Mutating a nanobody against a Priestia minor capsid protein

The target is a minor capsid protein from Priestia, possibly a single domain of it: MSIQDFIKFLKSFVSTPLYPNAFPATAPKQSIMVEVGQGLGSRGSISDVTLTLTVRAEQMGKAESISKDVINKLDGLTDEPIGESGQIVLIKSQQLVPSYLGKSDSDNHYYMNNFRVLVND

The starting nanobody, numbered sequentially rather than by an antibody scheme, is: QVQLQESGGGLVQAGGSLRLSCAASGSYSSDNIMTWYRQAPGKQREWVATMNSDDIKTYASSVEGRFTLSRDNAKNTVYLQMNSLKPEDTAVYYCNLRDGKIKYWGQGTQVTVSS

The two are predicted to dock like this:
């Protein structure tokens, strides 16, 4: 299961532009960075991974609003396709509210959300 | 209650085209996700294509470039235009509507592609 598979999956639920592992220079000011990390390991055909979504925007309220919407859209999802033959078994938010990471020198505000994702691949 | 009805399936020669329709009736949110799946005999159901309410469309790699999603909101219908059909596309095609956490399924329409 690649990060590009997660990006394609997320596009159905999240309208803000998504980028793997970094905010490229060409990214809009209002955008989301996607990171996939190891979770608690595999059990049979099920992989446990961490999905981290970092939202930025020029206004703190907008960055927070997008981050809350991401939690509402993803938390508790089951039985969704991902990749060629994979299935999302469960997505569970690890946070009740988004985590504020601060403001950059270019005046962007950042919020982070972590999700536990179980994938049957 | 939401009901989904697929139509437009049939027999077609390889290289041909078909357009599938998924008509939705009942009460559901305008913020929904429509997904096409297919299942060939003896195989697991596989994802084909997804469209959300903002017209963001994603496709399985096996159909990308050949299949196109569209929709007519006045008719509450989503279409799957299938071009350059191959025998490997032979399956029962199902539409699915996700409204929040609830998923609804249609009955399926048979697509058969002869060589």

All structures and verdicts on binding here are computed predictions, and none is backed by experiment.

The first candidate carries I33P/I102D, and the modelled interface deteriorates sharply. In the starting design, CDR1 residue Ile33 rests against the target's Phe13, while Ile102 in CDR3 has no lasting contact. The mutant cannot be placed reliably on the target. Proline may distort the backbone and spoil a hydrophobic contact, but the new aspartate could share the blame.

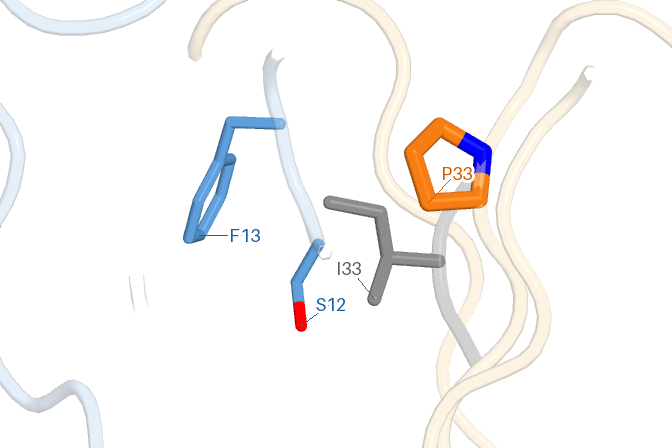
I33P near target Ser12 and Phe13, with the old side chain gray, the new one orange and target residues blue. Here and below, any dashes link polar atoms that lie close in one sampled model; the text counts only contacts that most of the models share.

With R98K/K101L, both in CDR3, predicted affinity falls steeply. Arg98 lies against target Leu77 and Glu80, forms a salt bridge with Glu80 and hydrogen-bonds to the Thr78 backbone. Lys101 touches target Gly76 and hydrogen-bonds to the backbone of Asn72 and Asp75. No dependable binding mode remains. Leucine has no side-chain donor, and lysine keeps arginine's charge without its broad guanidinium group, so either mutation could matter.

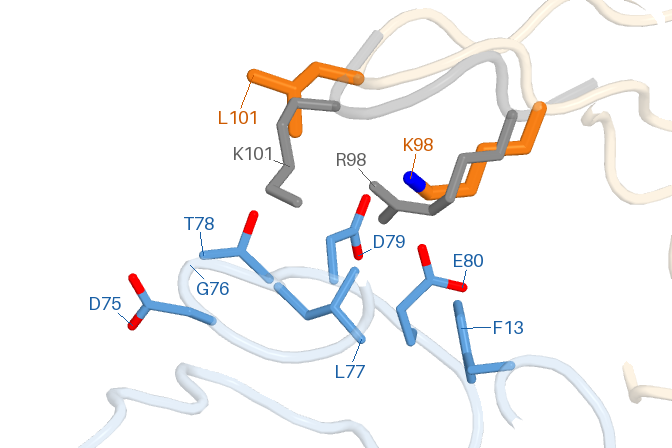
R98K/K101L beside target Phe13 and the stretch from Asp75 to Glu80.

T58I/K101Q is predicted to bind far more weakly. Thr58 in CDR2 originally leans on target Lys8, but the mutant's position is too uncertain for new contacts to be read. Isoleucine removes a hydroxyl, while glutamine offers the target backbone a neutral donor in place of a charged one. Their effects cannot be separated.

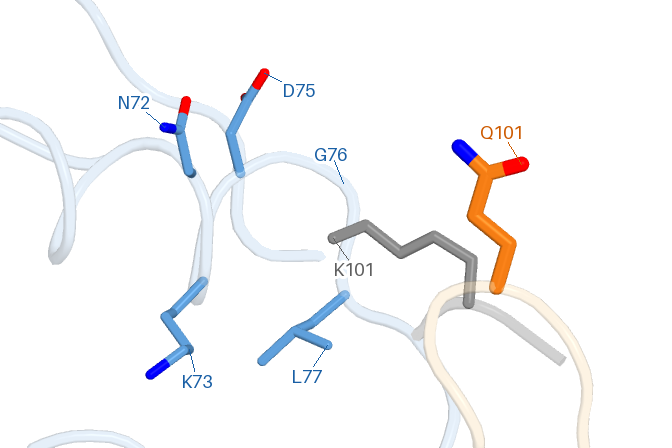
K101Q overlaid on the earlier pose, near target Asn72, Asp75 and Gly76.

R98Y, a single mutation, underperforms badly in silico and yields no trustworthy complex. Tyrosine is large enough to cover a leucine but cannot form a salt bridge with target Glu80. The inference is that bulk alone does not replace arginine here.

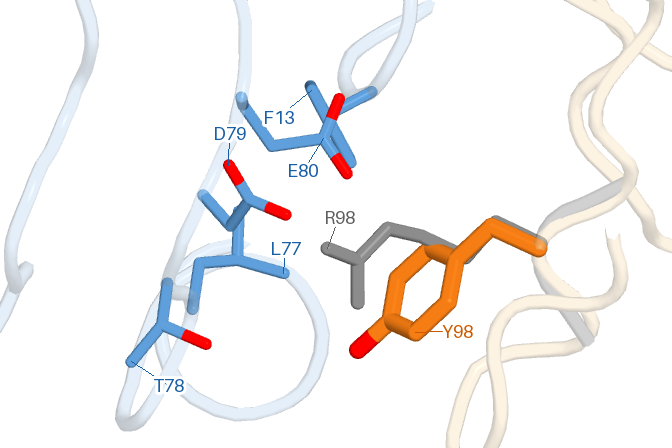
R98Y overlaid on the earlier pose, near target Leu77, Thr78 and Glu80.

T50N/R98T is predicted to destabilize the complex severely, and its geometry is left unresolved. Thr50 in CDR2 only grazes target Ser12, whereas threonine at 98 gives up arginine's reach and charge. That loss is the likelier cause, though Asn50 is not tested alone.

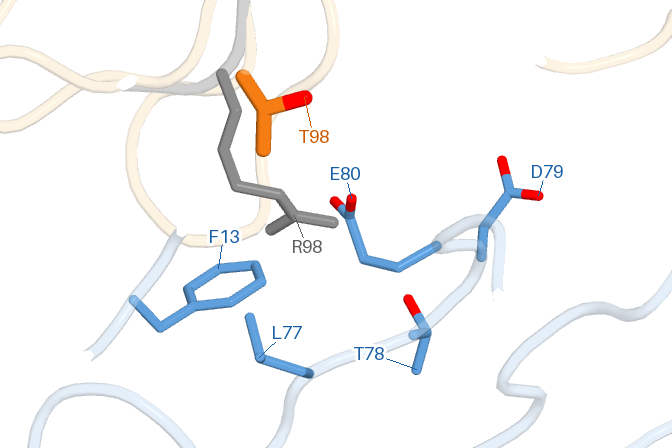
R98T overlaid on the earlier pose, near target Leu77, Thr78 and Glu80.

Y59I/R98K makes the modelled interface deteriorate greatly, again with no reliable placement. Tyr59 in CDR2 bonds to target Lys8 through its own backbone, which isoleucine could in principle also do. Both candidates containing Lys98 fare poorly, hinting that positive charge is not enough, but each carries a second mutation.

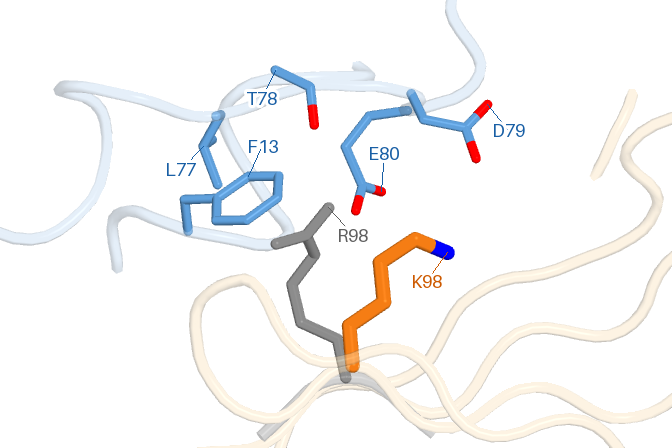
R98K overlaid on the earlier pose, near target Leu77, Thr78 and Glu80.

Predicted affinity drops heavily with N52Q/K103S. Asn52 in CDR2 sits against target Ser12 and hydrogen-bonds to the backbone of Lys11 and Ser12, near the end of a helix. Lys103 in CDR3 forms salt bridges with target Asp79 and Glu80 and bonds to the Asp79 backbone. The mutant has no settled pose. Glutamine may misplace the amide, and serine cannot pair with the acidic strand as lysine does.

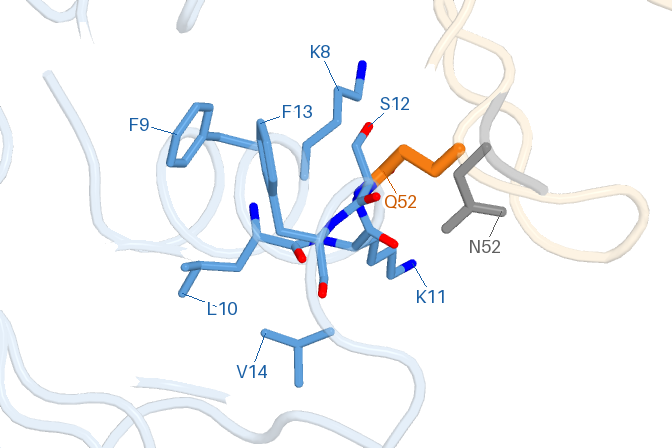
N52Q overlaid on the earlier pose, along target Lys8 to Val14.

T35L on its own is predicted to bind much more weakly. Thr35 in CDR1 has no persistent target contact, and the mutant cannot be docked with confidence, so the contacts do not explain the result. Perhaps the larger side chain is awkward in this particular arrangement.

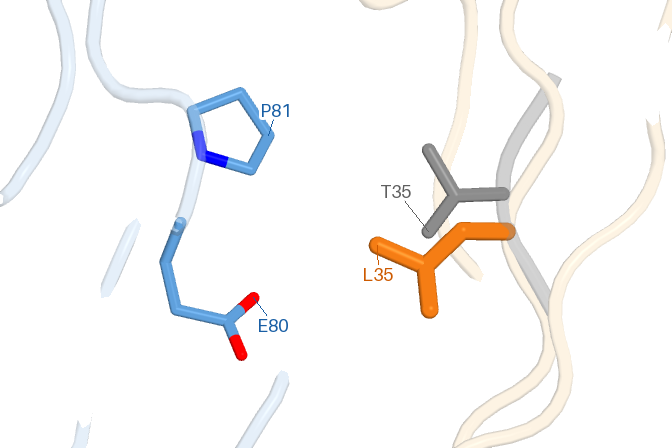
T35L with target Glu80 and Pro81.

D31A/Y59R underperforms in silico. Asp31 in CDR1 forms a salt bridge with target Lys73, and alanine keeps no steady contact there. Arg59 retains the backbone hydrogen bond to target Lys8, showing that this bond does not require tyrosine. The lost charge pair is a plausible cause, although arginine may contribute.

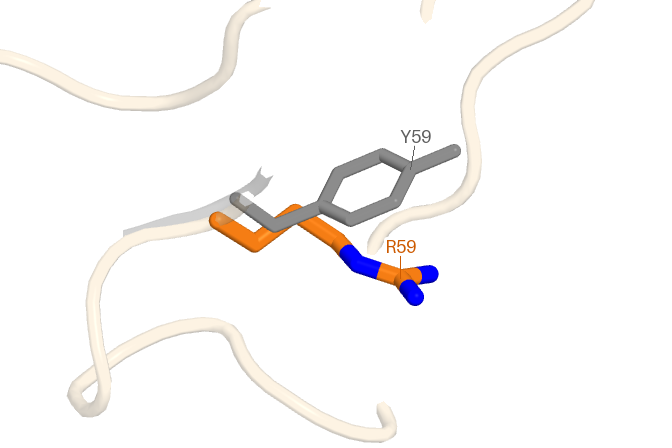
Y59R, with no target residue close enough to be drawn.

For K101N, predicted affinity falls and the pose becomes uncertain. Asparagine can donate hydrogen bonds, but it is short and neutral. Lysine's length and charge probably suit the backbone carbonyls of target Asn72 and Asp75, a reading consistent with the leucine and glutamine candidates.

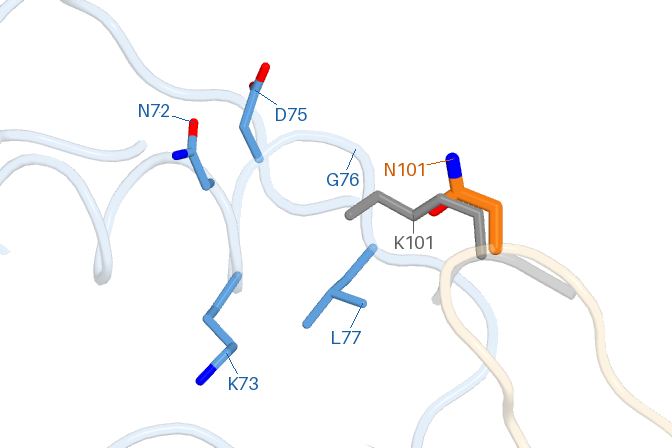
K101N overlaid on the earlier pose, near target Asn72, Asp75 and Gly76.

I56D is predicted to destabilize the complex strongly. Ile56 in CDR2 lies against target Lys11, and with aspartate no credible binding mode emerges. An acid beside a lysine looks attractive, but much of a lysine is hydrocarbon, and the contact may depend on nonpolar packing.

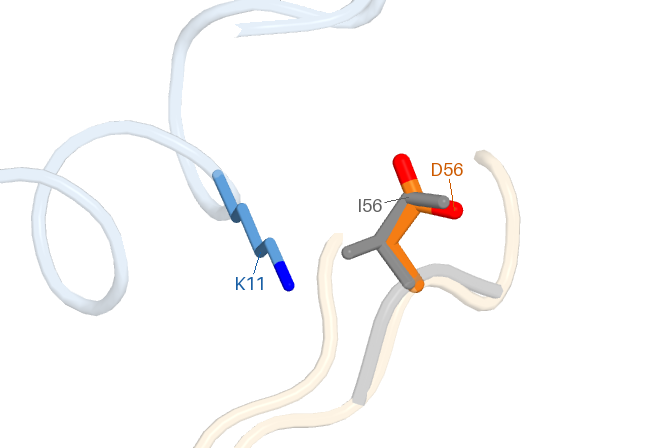
I56D overlaid on the earlier pose, beside target Lys11.

With I56L the modelled interface also deteriorates sharply, leaving no firm placement. Leucine is as large and about as hydrophobic as isoleucine, so polarity cannot explain both mutations at this position. Isoleucine's branch next to the backbone may matter, either for fitting target Lys11 or for shaping CDR2.

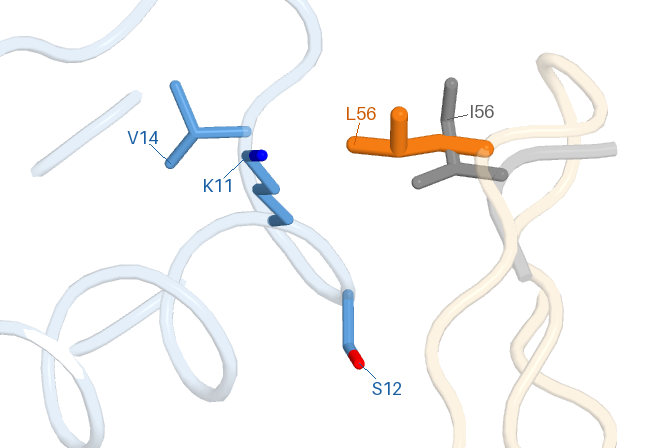
I56L near target Lys11, Ser12 and Val14.

N52H is predicted to bind far more tightly and becomes the running best. Histidine keeps the hydrogen bond to the target's Lys11 backbone, gives up asparagine's contacts with Ser12, and lies against Phe13, Val14 and Ser15. Its flat ring probably covers the junction of helix and loop better than an amide does.

The whole nanobody shifts as well. Ile33 moves from target Phe13 to Lys73, and framework Gln44 meets target Pro81 and Ser85. Tyr37 leaves Pro81, and Asp31 loses its salt bridge with Lys73. The gain may therefore reflect the new pose as well as the local packing.

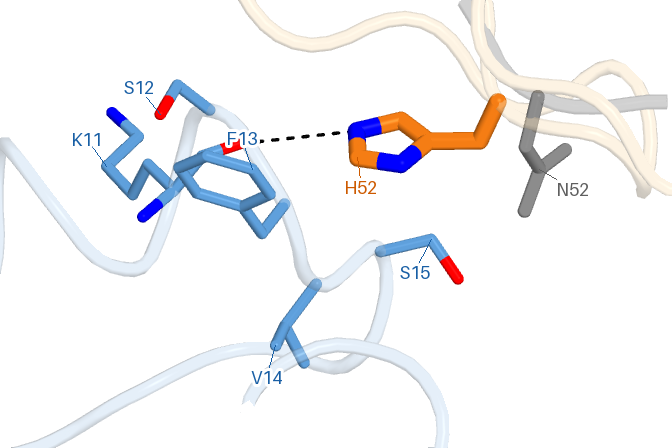
N52H near target Lys11 to Ser15, with the old binder overlaid on the new pose.

M34I/H52N, made on this running best, underperforms by a wide margin in silico. Neither methionine nor isoleucine at CDR1 position 34 holds a target contact. Asn52 recovers its backbone hydrogen bonds to target Lys11 and Ser12 but loses the ring's packing. The pose shifts toward the starting arrangement, with Ile33 on target Phe13, Tyr37 and Trp47 on Pro81, and Gln44 disengaged. This points to the reversion, without excluding an effect of Ile34.

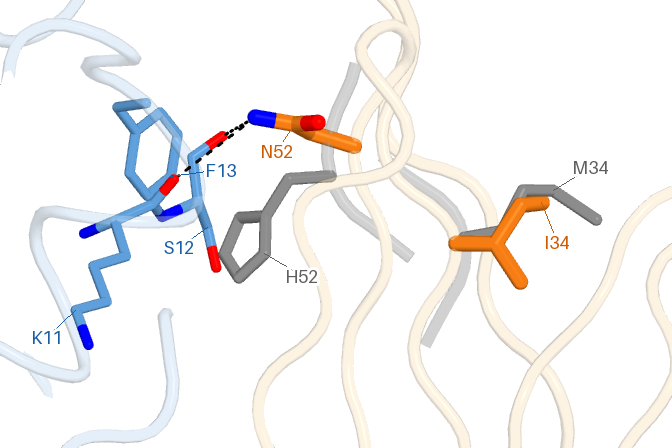
M34I/H52N near target Lys11, Ser12 and Phe13, with the old binder overlaid on the new pose.

I33P/H52N brings a steep fall in predicted affinity and no dependable complex. It removes both the isoleucine now touching target Lys73 and the histidine covering Phe13 to Ser15. Proline again accompanies a poor result, but its own share is unknown.

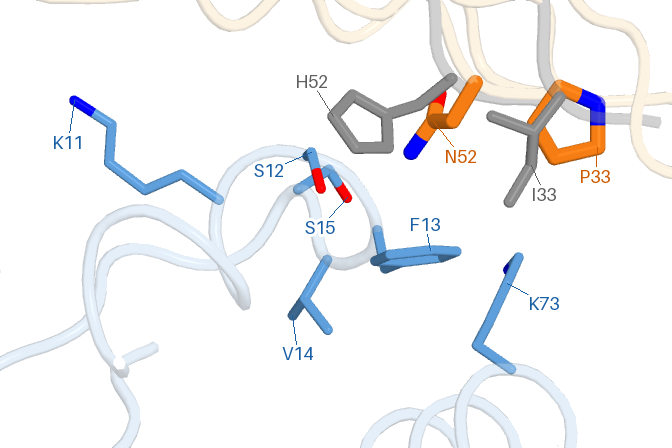
I33P/H52N overlaid on the earlier pose, near target Lys11 to Ser15 and Lys73.

With T35L/I102K the modelled interface improves, and both mutations join His52 in the running best. Thr35 only brushes target Ser12, whereas leucine packs against it. Lys102, like isoleucine, has no lasting contact. Elsewhere Ile33 returns from target Lys73 to Phe13, Thr58 meets Lys11, and framework Glu46 gains a salt bridge with Lys8, while His52 loses its backbone hydrogen bond.

T35L does poorly in the starting design, so context matters. The pose that comes with His52 may make room for leucine, or Lys102 may help indirectly, perhaps by adding positive charge to a loop that faces acidic residues. Neither mutation can be credited alone.

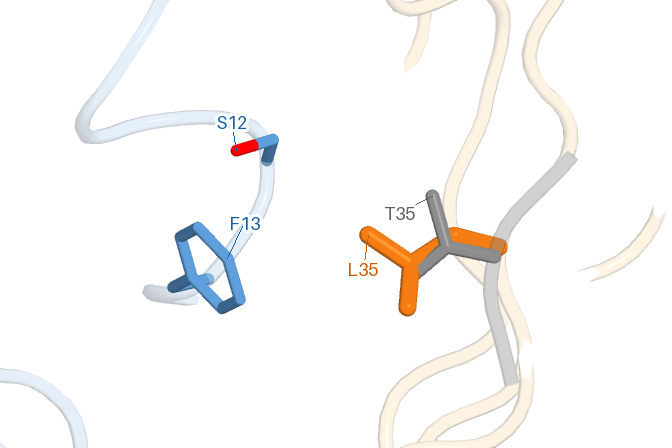
T35L beside target Ser12 and Phe13.

I33T/R98G is predicted to destabilize the complex severely, and no clear pose survives. In the running best, Ile33 and Arg98 both rest on target Phe13, and Arg98 still pairs with Glu80. Threonine is smaller and more polar, and glycine has no side chain, so the pair probably uncovers the aromatic ring while also removing the salt bridge.

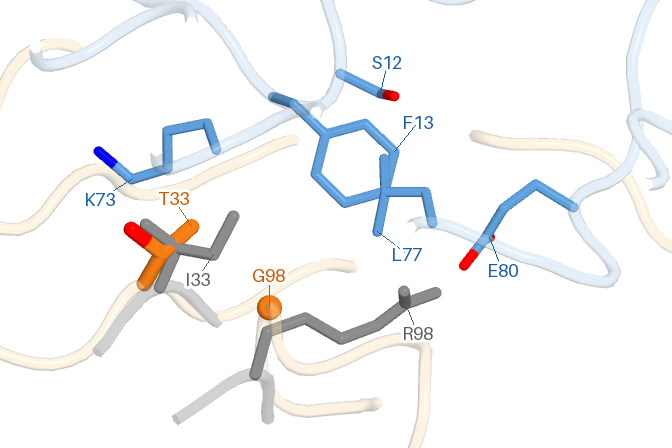
I33T/R98G overlaid on the earlier pose, near target Phe13, Leu77 and Glu80.

T58Q is predicted to bind much more weakly. Thr58 now both touches target Lys11 and hydrogen-bonds to its backbone. Glutamine keeps the packing but not the bond. Framework Glu64 also loses its salt bridge with Lys11, and a new contact between Ile33 and target Lys73 does not compensate. A short hydroxyl side chain seems to fit here better than a long amide.

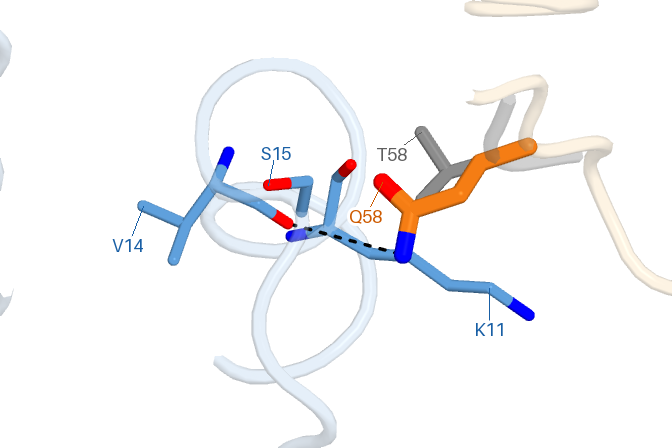
T58Q near target Lys11, Val14 and Ser15.

H52N alone makes the modelled interface deteriorate drastically. The ring's contacts with target Phe13, Val14 and Ser15 give way to an uncertain placement. Because Leu35 and Lys102 are still present, this isolates the histidine's importance, and since His52 no longer has its backbone hydrogen bond in the running best, packing is its likely contribution.

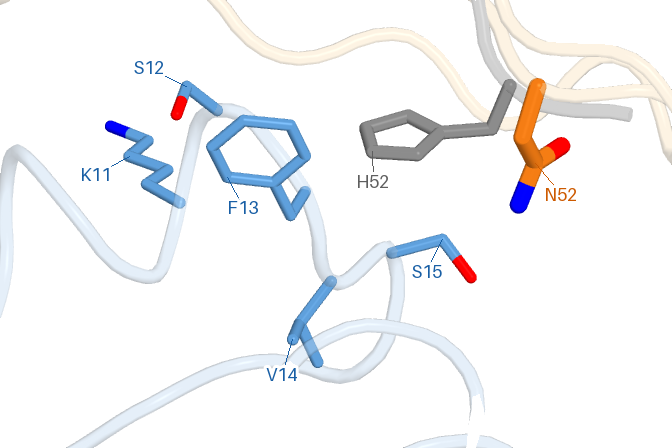
H52N overlaid on the earlier pose, near target Lys11 to Ser15.

The best design overall carries T35L/N52H/I102K. It has a confidently modelled interface and is predicted to bind far more tightly than the starting nanobody. Its sequence is: QVQLQESGGGLVQAGGSLRLSCAASGSYSSDNIMLWYRQAPGKQREWVATMHSDDIKTYASSVEGRFTLSRDNAKNTVYLQMNSLKPEDTAVYYCNLRDGKKKYWGQGTQVTVSS

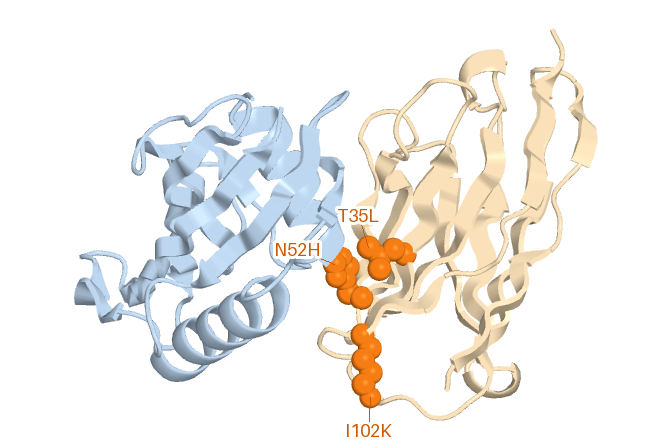
The final complex, with the target pale blue, the binder pale orange and the side chains mutated at 35, 52 and 102 as orange spheres.

Against this target, the predictions favor close packing along Lys8 to Ser15. Histidine at binder position 52 has the clearest support, covering target Phe13 to Ser15. Hydrophobic Ile33 meets Phe13, Ile56 meets Ser15, and Leu35 meets Ser12, although leucine is favored only alongside His52 and Lys102. The small hydroxyl side chains of Thr50 and Thr58 bond to the backbone of target Ser12 and Lys11, and Asp54 bonds to Ser15. The framework takes part too: Trp47 lies along the helix, Glu46 and Glu64 pair with target Lys8 and Lys11, and Gln44 reaches Pro81, Ser85 and Gly86.

Along the target's Asn72 to Glu80, the predictions favor long, positively charged CDR3 side chains. Arg98 and Lys103 pair with Glu80, while Lys101 and Lys103 donate hydrogen bonds to the target backbone. The models disfavor replacing Arg98, shortening or neutralizing Lys101, returning to asparagine at 52, and putting glutamine at 58. In the starting pose they also disfavor both an acid and a leucine at 56, a sign that side-chain shape can matter as much as chemical class.